The target is a 4'-phosphopantetheinyl transferase superfamily protein from the Bacillus cereus group, possibly a single domain of it. The site was mainly a surface of β-strands and an adjoining loop, faced by a 92-residue helical minibinder. All structures and binding effects here were computed, not measured.

Target sequence: MEIYGIGIDILETNSFSGNTNINHLISKILTTKEQMYIQQSNLAKHNFLVISFAFKEAASKAIGTGIFNKKINLQSIELTWENDFVKDIQILGNHNEYKFKLSMTHSSTFILASVIAYRTF

Starting binder: DKPREEIEEILRFIDKVFEKALKLKDYFSPEQMEELLELIQFSLQELFKPAIDLIFKENPGLSEEEKEEYEKELEEKLERRMREFREEIRKR

Predicted complex (target, then binder):
Amino acid sequence: MEIYGIGIDILETNSFSGNTNINHLISKILTTKEQMYIQQSNLAKHNFLVISFAFKEAASKAIGTGIFNKKINLQSIELTWENDFVKDIQILGNHNEYKFKLSMTHSSTFILASVIAYRTF
Amino acid sequence: DKPREEIEEILRFIDKVFEKALKLKDYFSPEQMEELLELIQFSLQELFKPAIDLIFKENPGLSEEEKEEYEKELEEKLERRMREFREEIRKR
Repeated sequence: MEIYGIGIDILETNSFSGNTNINHLISKILTTKEQMYIQQSNLAKHNFLVISFAFKEAASKAIGTGIFNKKINLQSIELTWENDFVKDIQILGNHNEYKFKLSMTHSSTFILASVIAYRTF
Repeated sequence: DKPREEIEEILRFIDKVFEKALKLKDYFSPEQMEELLELIQFSLQELFKPAIDLIFKENPGLSEEEKEEYEKELEEKLERRMREFREEIRKR
């Protein structure tokens, strides 16, 4: 087992507030499972999106600096939501060797998502 | 040597976080930058324990005293960067 990479993403909390085409962004950013979960979530769609985007960007940075030379598709990164919190991150396809430690915090201005990507050999 | 290399990567990551965050000072008020500093502190402290635990788990020859020294080193780095960050946002 080894630390593969560390990533952080800083966004304005209101980055998706007032978006006139939020359903299009949902279809582009979220996986099918995430889109099913948002229907039962108590979070406003824009809050669900900003959290999801921040974690996917942090995860992309954590693994993109190691094995992948470029950004991976955000729909290739799948978040596990439970009780309106992100519990886990998976890279879809044949990249399930990556595991993640997660942290998220926010204020009225900023959201900060951070991850440690590691491998369990 | 491998635990030391991983600690050095975490230390460099702390530097990168503060360097990126400081670039935001031209776009946000000093009060908002203090908000951001508190979020960074929380986020990095939440990463230190799991990071050290991962390093320790894969290096069974690492003593508890060495683990504590690594934790202290990360905390001291964080405190130093936080002081420097506050100084930079208050210069205006």

Mutations always refer to the binder, and the residues they touched to the target.

The first variant was Phe13→Tyr, in the first helix, where phenylalanine lay against the target's Ile6, Gly7 and Ile8. It was predicted to be a weaker binder than the starting design. Tyrosine kept those contacts and hydrogen-bonded to the Ile6 and Ile8 backbone, but perhaps this did not repay the cost of burying a hydroxyl.

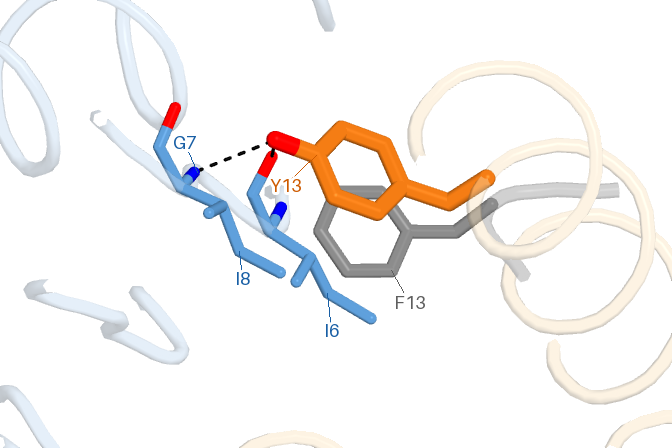
Phe13→Tyr beside Ile6, Gly7 and Ile8, with the old side chain gray, the new one orange and target residues blue. These views use one predicted model apiece and draw its polar contacts as dashes; the text counts only contacts that most of the models share.

Phe28→Tyr changed a loop residue resting on the target's Glu12, Thr109 and Phe110. This variant outperformed the starting design in predicted binding and became the best design so far. The ring kept its neighbors and added a hydrogen bond to Glu12, whose carboxylate probably suited the hydroxyl.

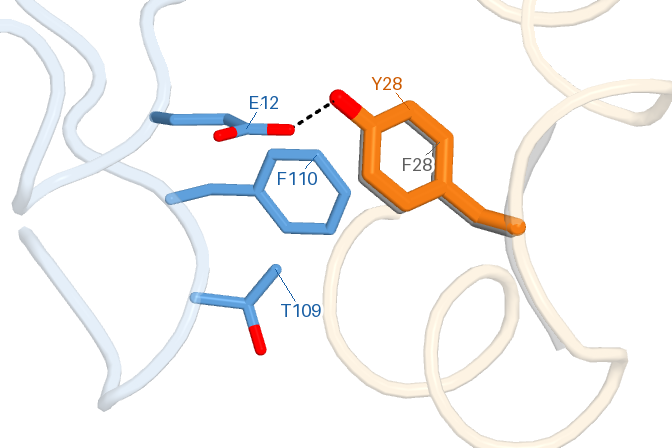
Phe28→Tyr with Glu12, Thr109 and Phe110.

Tyr28→Leu came with Ile40→Thr, Leu54→Ile and Glu58→Val in the second helix. Besides the tyrosine's contacts, Ile40 had grazed Leu112, Leu54 had touched Met1, Ile3 and Tyr118, and Glu58 had met Met1 and Glu2. The binder was expected to attach far less firmly. It could not be placed reliably on the target, so losing the ring and its hydrogen bond was only one possible cause.

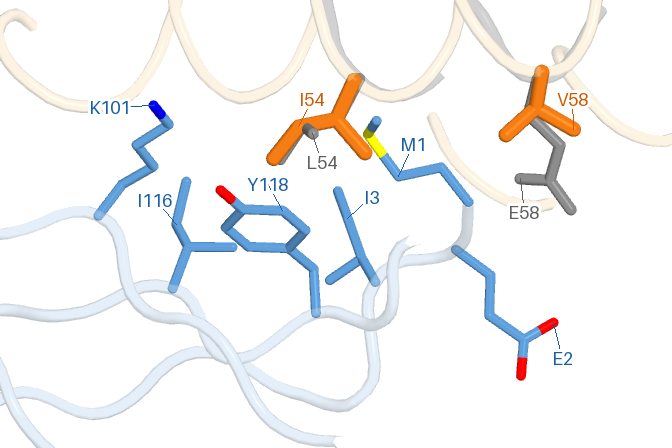
Leu54→Ile and Glu58→Val near Met1, Glu2, Ile3 and Tyr118.

Next came Lys20→Glu, Ile40→Leu, Leu47→Gln and Ala51→Glu. Lys20 had sat near the like-charged Lys61, Ile40 by Leu112, Leu47 against Ser114 and Ile116, and Ala51 just within reach of Ile3 and Ile116. The variant was a weaker predicted binder than the best design so far. Glu20 found no lasting partner, Leu40 met Leu112, Gln47 hydrogen-bonded to Ser114, and Glu51 paired with Lys101 and Tyr118. Crowding polar groups around the hydrophobic Ile116 may have outweighed these gains.

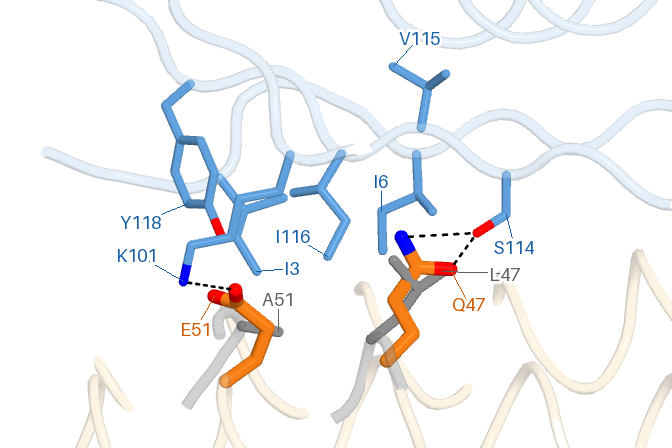
Leu47→Gln and Ala51→Glu among Lys101, Ser114, Ile116 and Tyr118.

Leu47→Val alone shortened the side chain facing Ser114 and Ile116. It matched the best design so far in predicted binding and was not kept. Valine touched Ile6 and Ile116, apparently preserving enough hydrophobic contact.

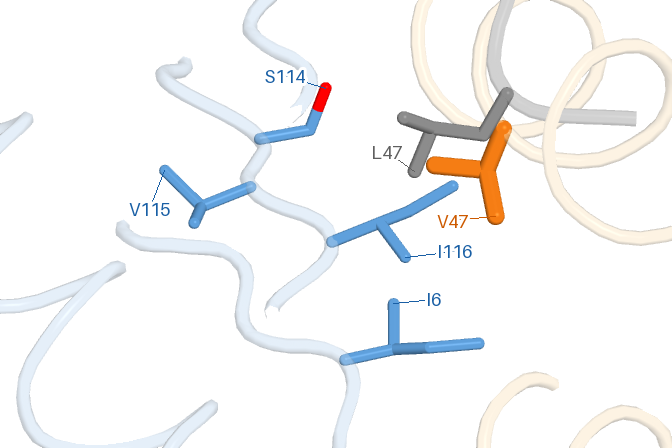
Leu47→Val with Ile6, Ser114 and Ile116.

Pro50→Asn and Leu54→Ile replaced a proline against Lys101 and a leucine against Met1, Ile3 and Tyr118. The binder was expected to attach more firmly, and both mutations were carried forward. Asn50 still touched Lys101, and Ile54 kept Ile3 and Tyr118. The contacts explained little; removing a proline may have eased the helix, but neither change was tested alone.

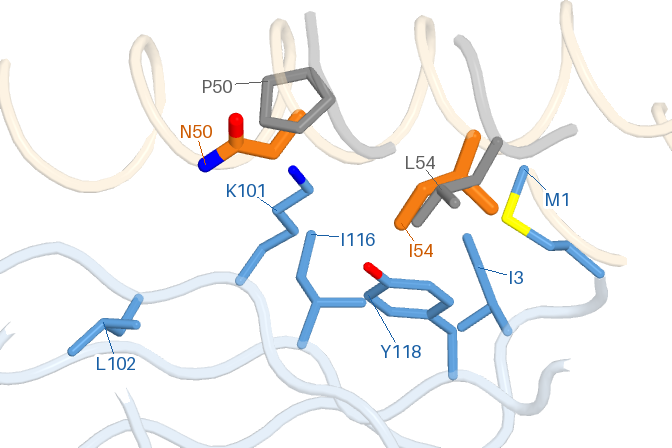
Pro50→Asn and Leu54→Ile near Ile3, Lys101 and Tyr118.

Lys2→Met, Leu36→Ala, Leu47→Lys and Glu58→Phe followed. Lys2 had formed a salt bridge with the target's Glu2, Leu36 had touched Ile10 and Phe110, Leu47 now lay against Ile6 and Ile116, and Glu58 had contacted Met1 and Glu2. The variant was computed to be about equally effective and was set aside. Met2 only brushed Glu2, Ala36 retained Phe110, and Phe58 had no lasting contact. Lys47 reached past Ile116 to hydrogen-bond with Ser103, possibly offsetting those losses.

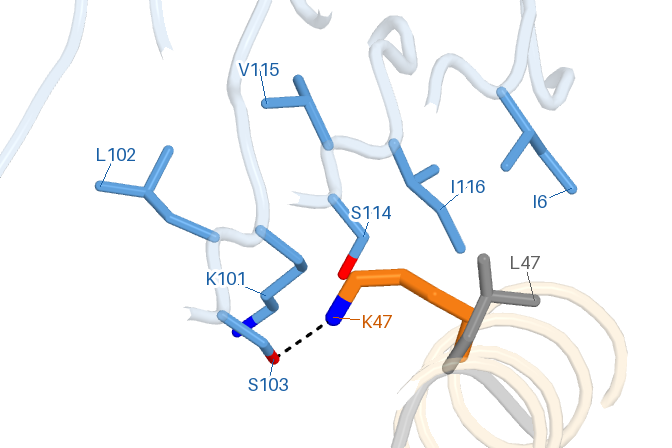
Leu47→Lys with Ser103, Ser114, Val115 and Ile116.

Leu24→Asp and Leu47→Met altered a residue that skimmed Ile10 and the one against Ile6 and Ile116. Predicted binding roughly matched the best design so far, which stayed unchanged. Asp24 made no persistent contact, while methionine kept both of leucine's partners, suggesting that position 47 accepted varied shapes.

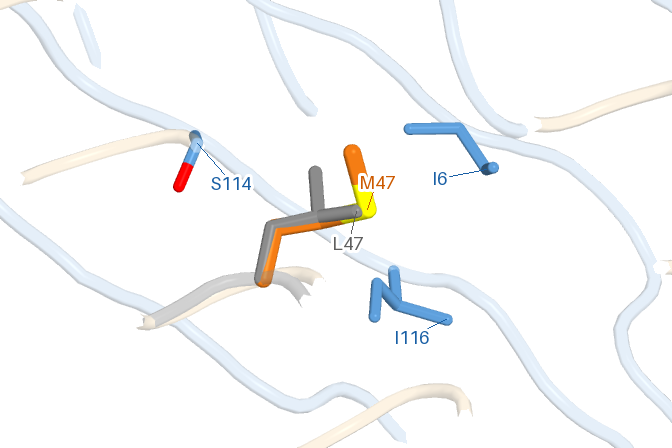
Leu47→Met with Ile6, Ser114 and Ile116.

Phe13→Tyr returned with Glu58→Thr, changing the ring over Ile6, Gly7 and Ile8 and the glutamate that touched Met1 and bonded to Glu2's backbone. The binder was expected to hold less firmly. Tyr13 hydrogen-bonded to the backbone of Ile8, and Thr58 to that of Met1. Given its earlier showing alone, tyrosine was the likelier cause.

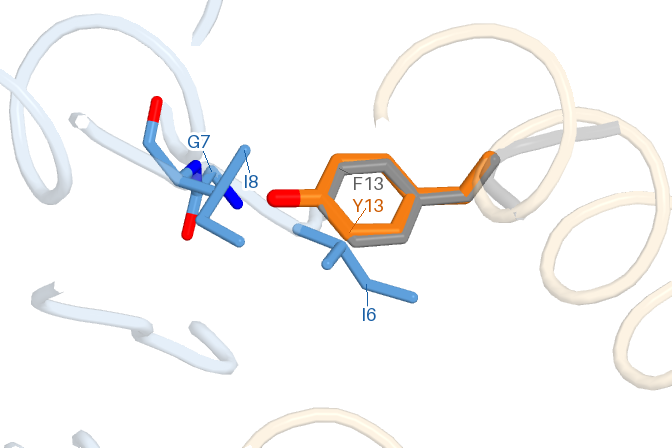
Phe13→Tyr against Ile6, Gly7 and Ile8.

Asp53→Glu lengthened a residue with no regular target partner. The variant was an equally effective binder in the prediction and was not retained. Glutamate just reached Lys101, probably too fleetingly for the opposite charges to help.

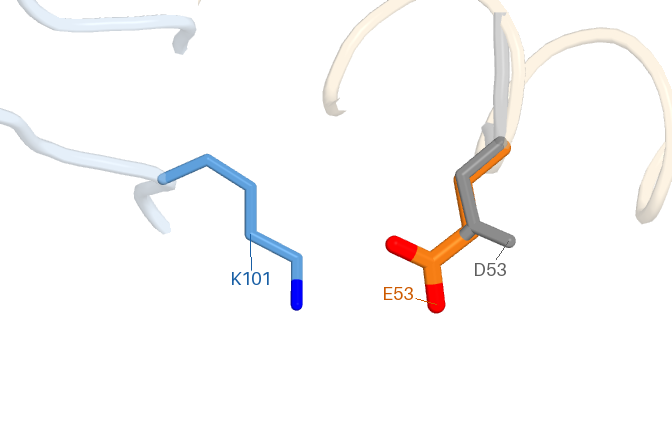
Asp53→Glu near Lys101.

Glu9→Gln, Ser43→Leu, Glu58→Gly and Lys77→Arg came together. Glu9 had brushed Tyr4 and Gly5, Ser43 had hydrogen-bonded to Ser114, Glu58 had met Met1 and Glu2, and Lys77, in the third helix, had no lasting contact. This variant outperformed the best design so far in predicted binding and replaced it. Leu43 nestled among Ile8, Ser103 to Thr105 and Leu112 to Ser114, while Gln9 and Gly58 touched the target only lightly and Arg77 stayed clear. Filling that space with a hydrophobic side chain was the likeliest benefit, though it was never isolated.

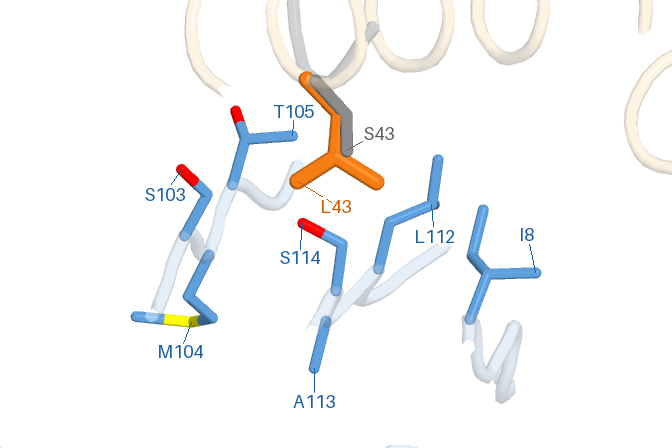
Ser43→Leu among Ile8, Ser103, Thr105, Leu112 and Ser114.

Phe13→Pro removed the aromatic ring from Ile6, Gly7 and Ile8. The binder was expected to attach about as firmly, and phenylalanine stayed. Proline still touched both isoleucines, and the binder's Ile10 and Val17 gained contacts that may have compensated.

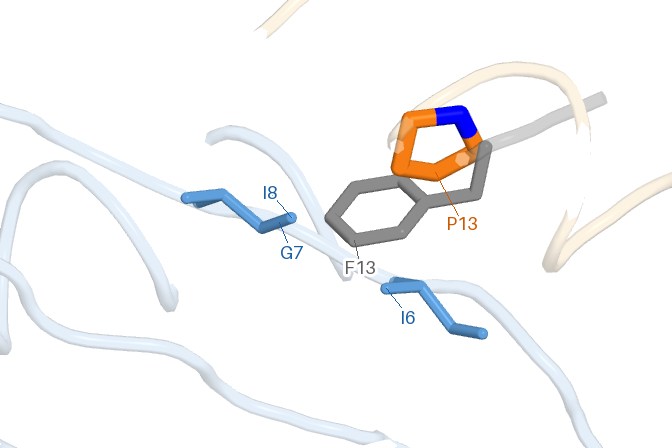
Phe13→Pro with Ile6, Gly7 and Ile8.

Phe13→Leu was combined with Phe42→Ala, Glu46→Met and Asn50→Phe. Phe13 had covered Ile6 to Ile8, Phe42 had rested on Thr105, Glu46 had grazed Ser103, and Asn50 had touched Lys101. The variant was about as strong a predicted binder and was not adopted. Leu13 kept both isoleucines, Ala42 nearly lost Thr105, Met46 settled against Ser103, and Phe50 kept Lys101. Again, a nonpolar side chain seemed sufficient at position 13.

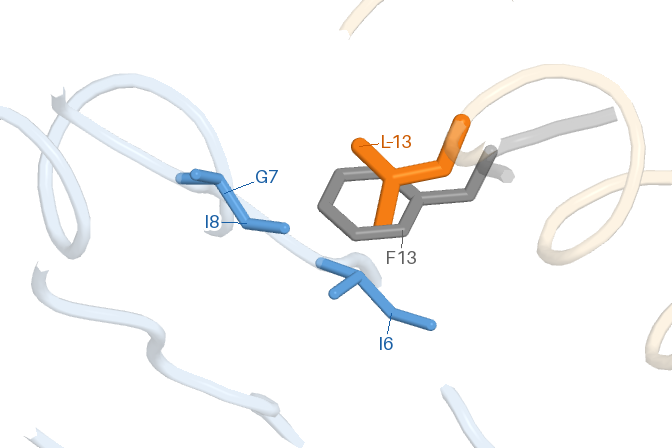
Phe13→Leu with Ile6, Gly7 and Ile8.

Lys20→Asn and Phe42→Met removed the charge near Lys61 and the ring on Thr105. This pair matched the best design so far in computed binding and was dropped. Asn20 had no lasting partner and Met42 only skimmed Thr105, so either both positions mattered little or their effects cancelled.

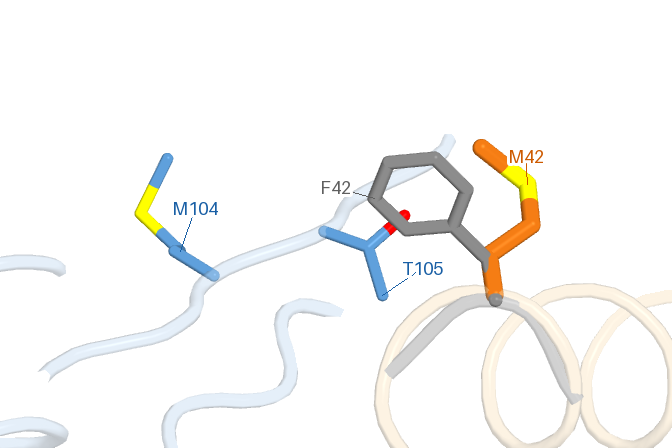
Phe42→Met beside Met104 and Thr105.

Gln9→Arg and Ile54→Tyr changed a residue lightly touching Ile3 to Ile6 and one now seated among Met1, Ile3, Ile116 and Tyr118. The binder was expected to attach less firmly. Arg9 hydrogen-bonded to Ile3's backbone, but Tyr54 lost Ile3 and Ile116, and the binder's Ile55 also left Ile3. The ring may have been too large for this hydrophobic cluster.

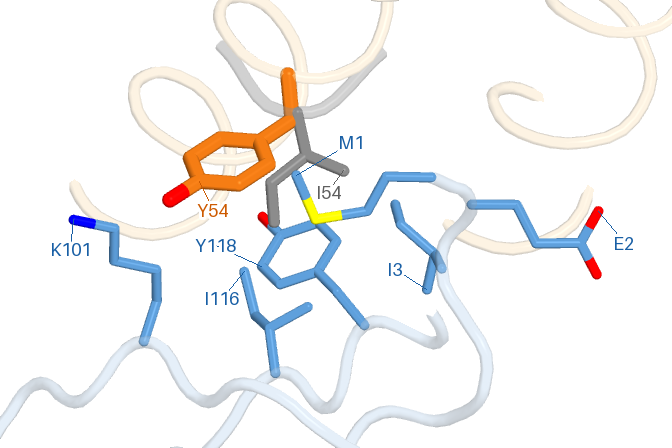
Ile54→Tyr near Met1, Ile3, Ile116 and Tyr118.

Glu35→Asp and Leu43→Phe changed the glutamate hydrogen-bonded to Ser107 and Thr109 and the leucine enclosed by Ile8, Thr105, Leu112 and their neighbors. The variant was predicted to be a far weaker binder. Asp35 lost its hydrogen bonds, presumably being too short. Phe43 kept most of leucine's contacts but may have crowded the interface, as the binder's Leu36 lost Leu112. Either mutation could have been responsible.

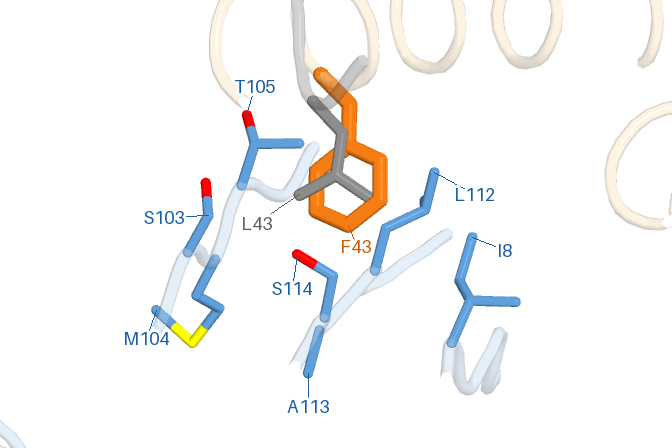
Leu43→Phe among Ile8, Ser103, Thr105, Leu112 and Ser114.

The best design overall carried Glu9→Gln, Phe28→Tyr, Ser43→Leu, Pro50→Asn, Leu54→Ile, Glu58→Gly and Lys77→Arg. It had a confidently modelled interface and was predicted to bind far better than the starting design.

Final binder: DKPREEIEQILRFIDKVFEKALKLKDYYSPEQMEELLELIQFLLQELFKNAIDIIFKGNPGLSEEEKEEYEKELEERLERRMREFREEIRKR

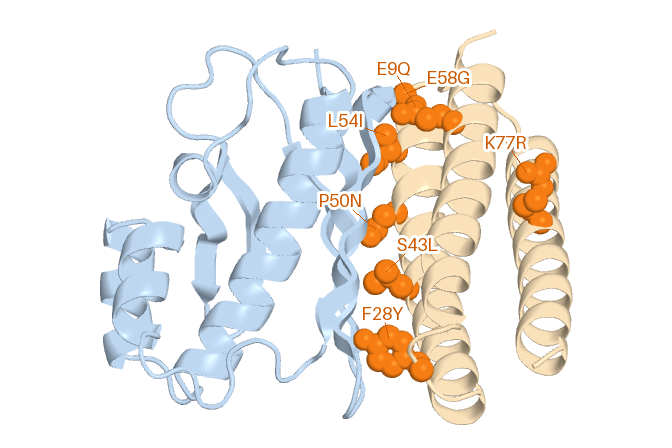
The final complex, with the target pale blue, the binder pale orange and side chains that differ from the start as orange spheres.

The predictions favored aliphatic side chains over the target's strands and polar ones at the edge of the site. On the binder, that meant leucine at 43 against Ile8 and Leu112, and isoleucine at 54 against Ile3, Ile116 and Tyr118, with Leu36 and Leu39 covering Phe110. At the edge, they favored Tyr28 bonding to Glu12, the only gain traced to a single mutation, and keeping Glu35 within reach of Ser107 and Thr109. Position 13 accepted several nonpolar residues, while 42 and 47 appeared flexible.

The predictions argued against tyrosine at 13 and, less certainly because the mutations came in groups, against aromatic rings at 43 or 54, shorter side chains at 28 or 35, and clustered polar groups beside the target's Ile116. Extra hydrogen bonds alone did not ensure stronger predicted binding.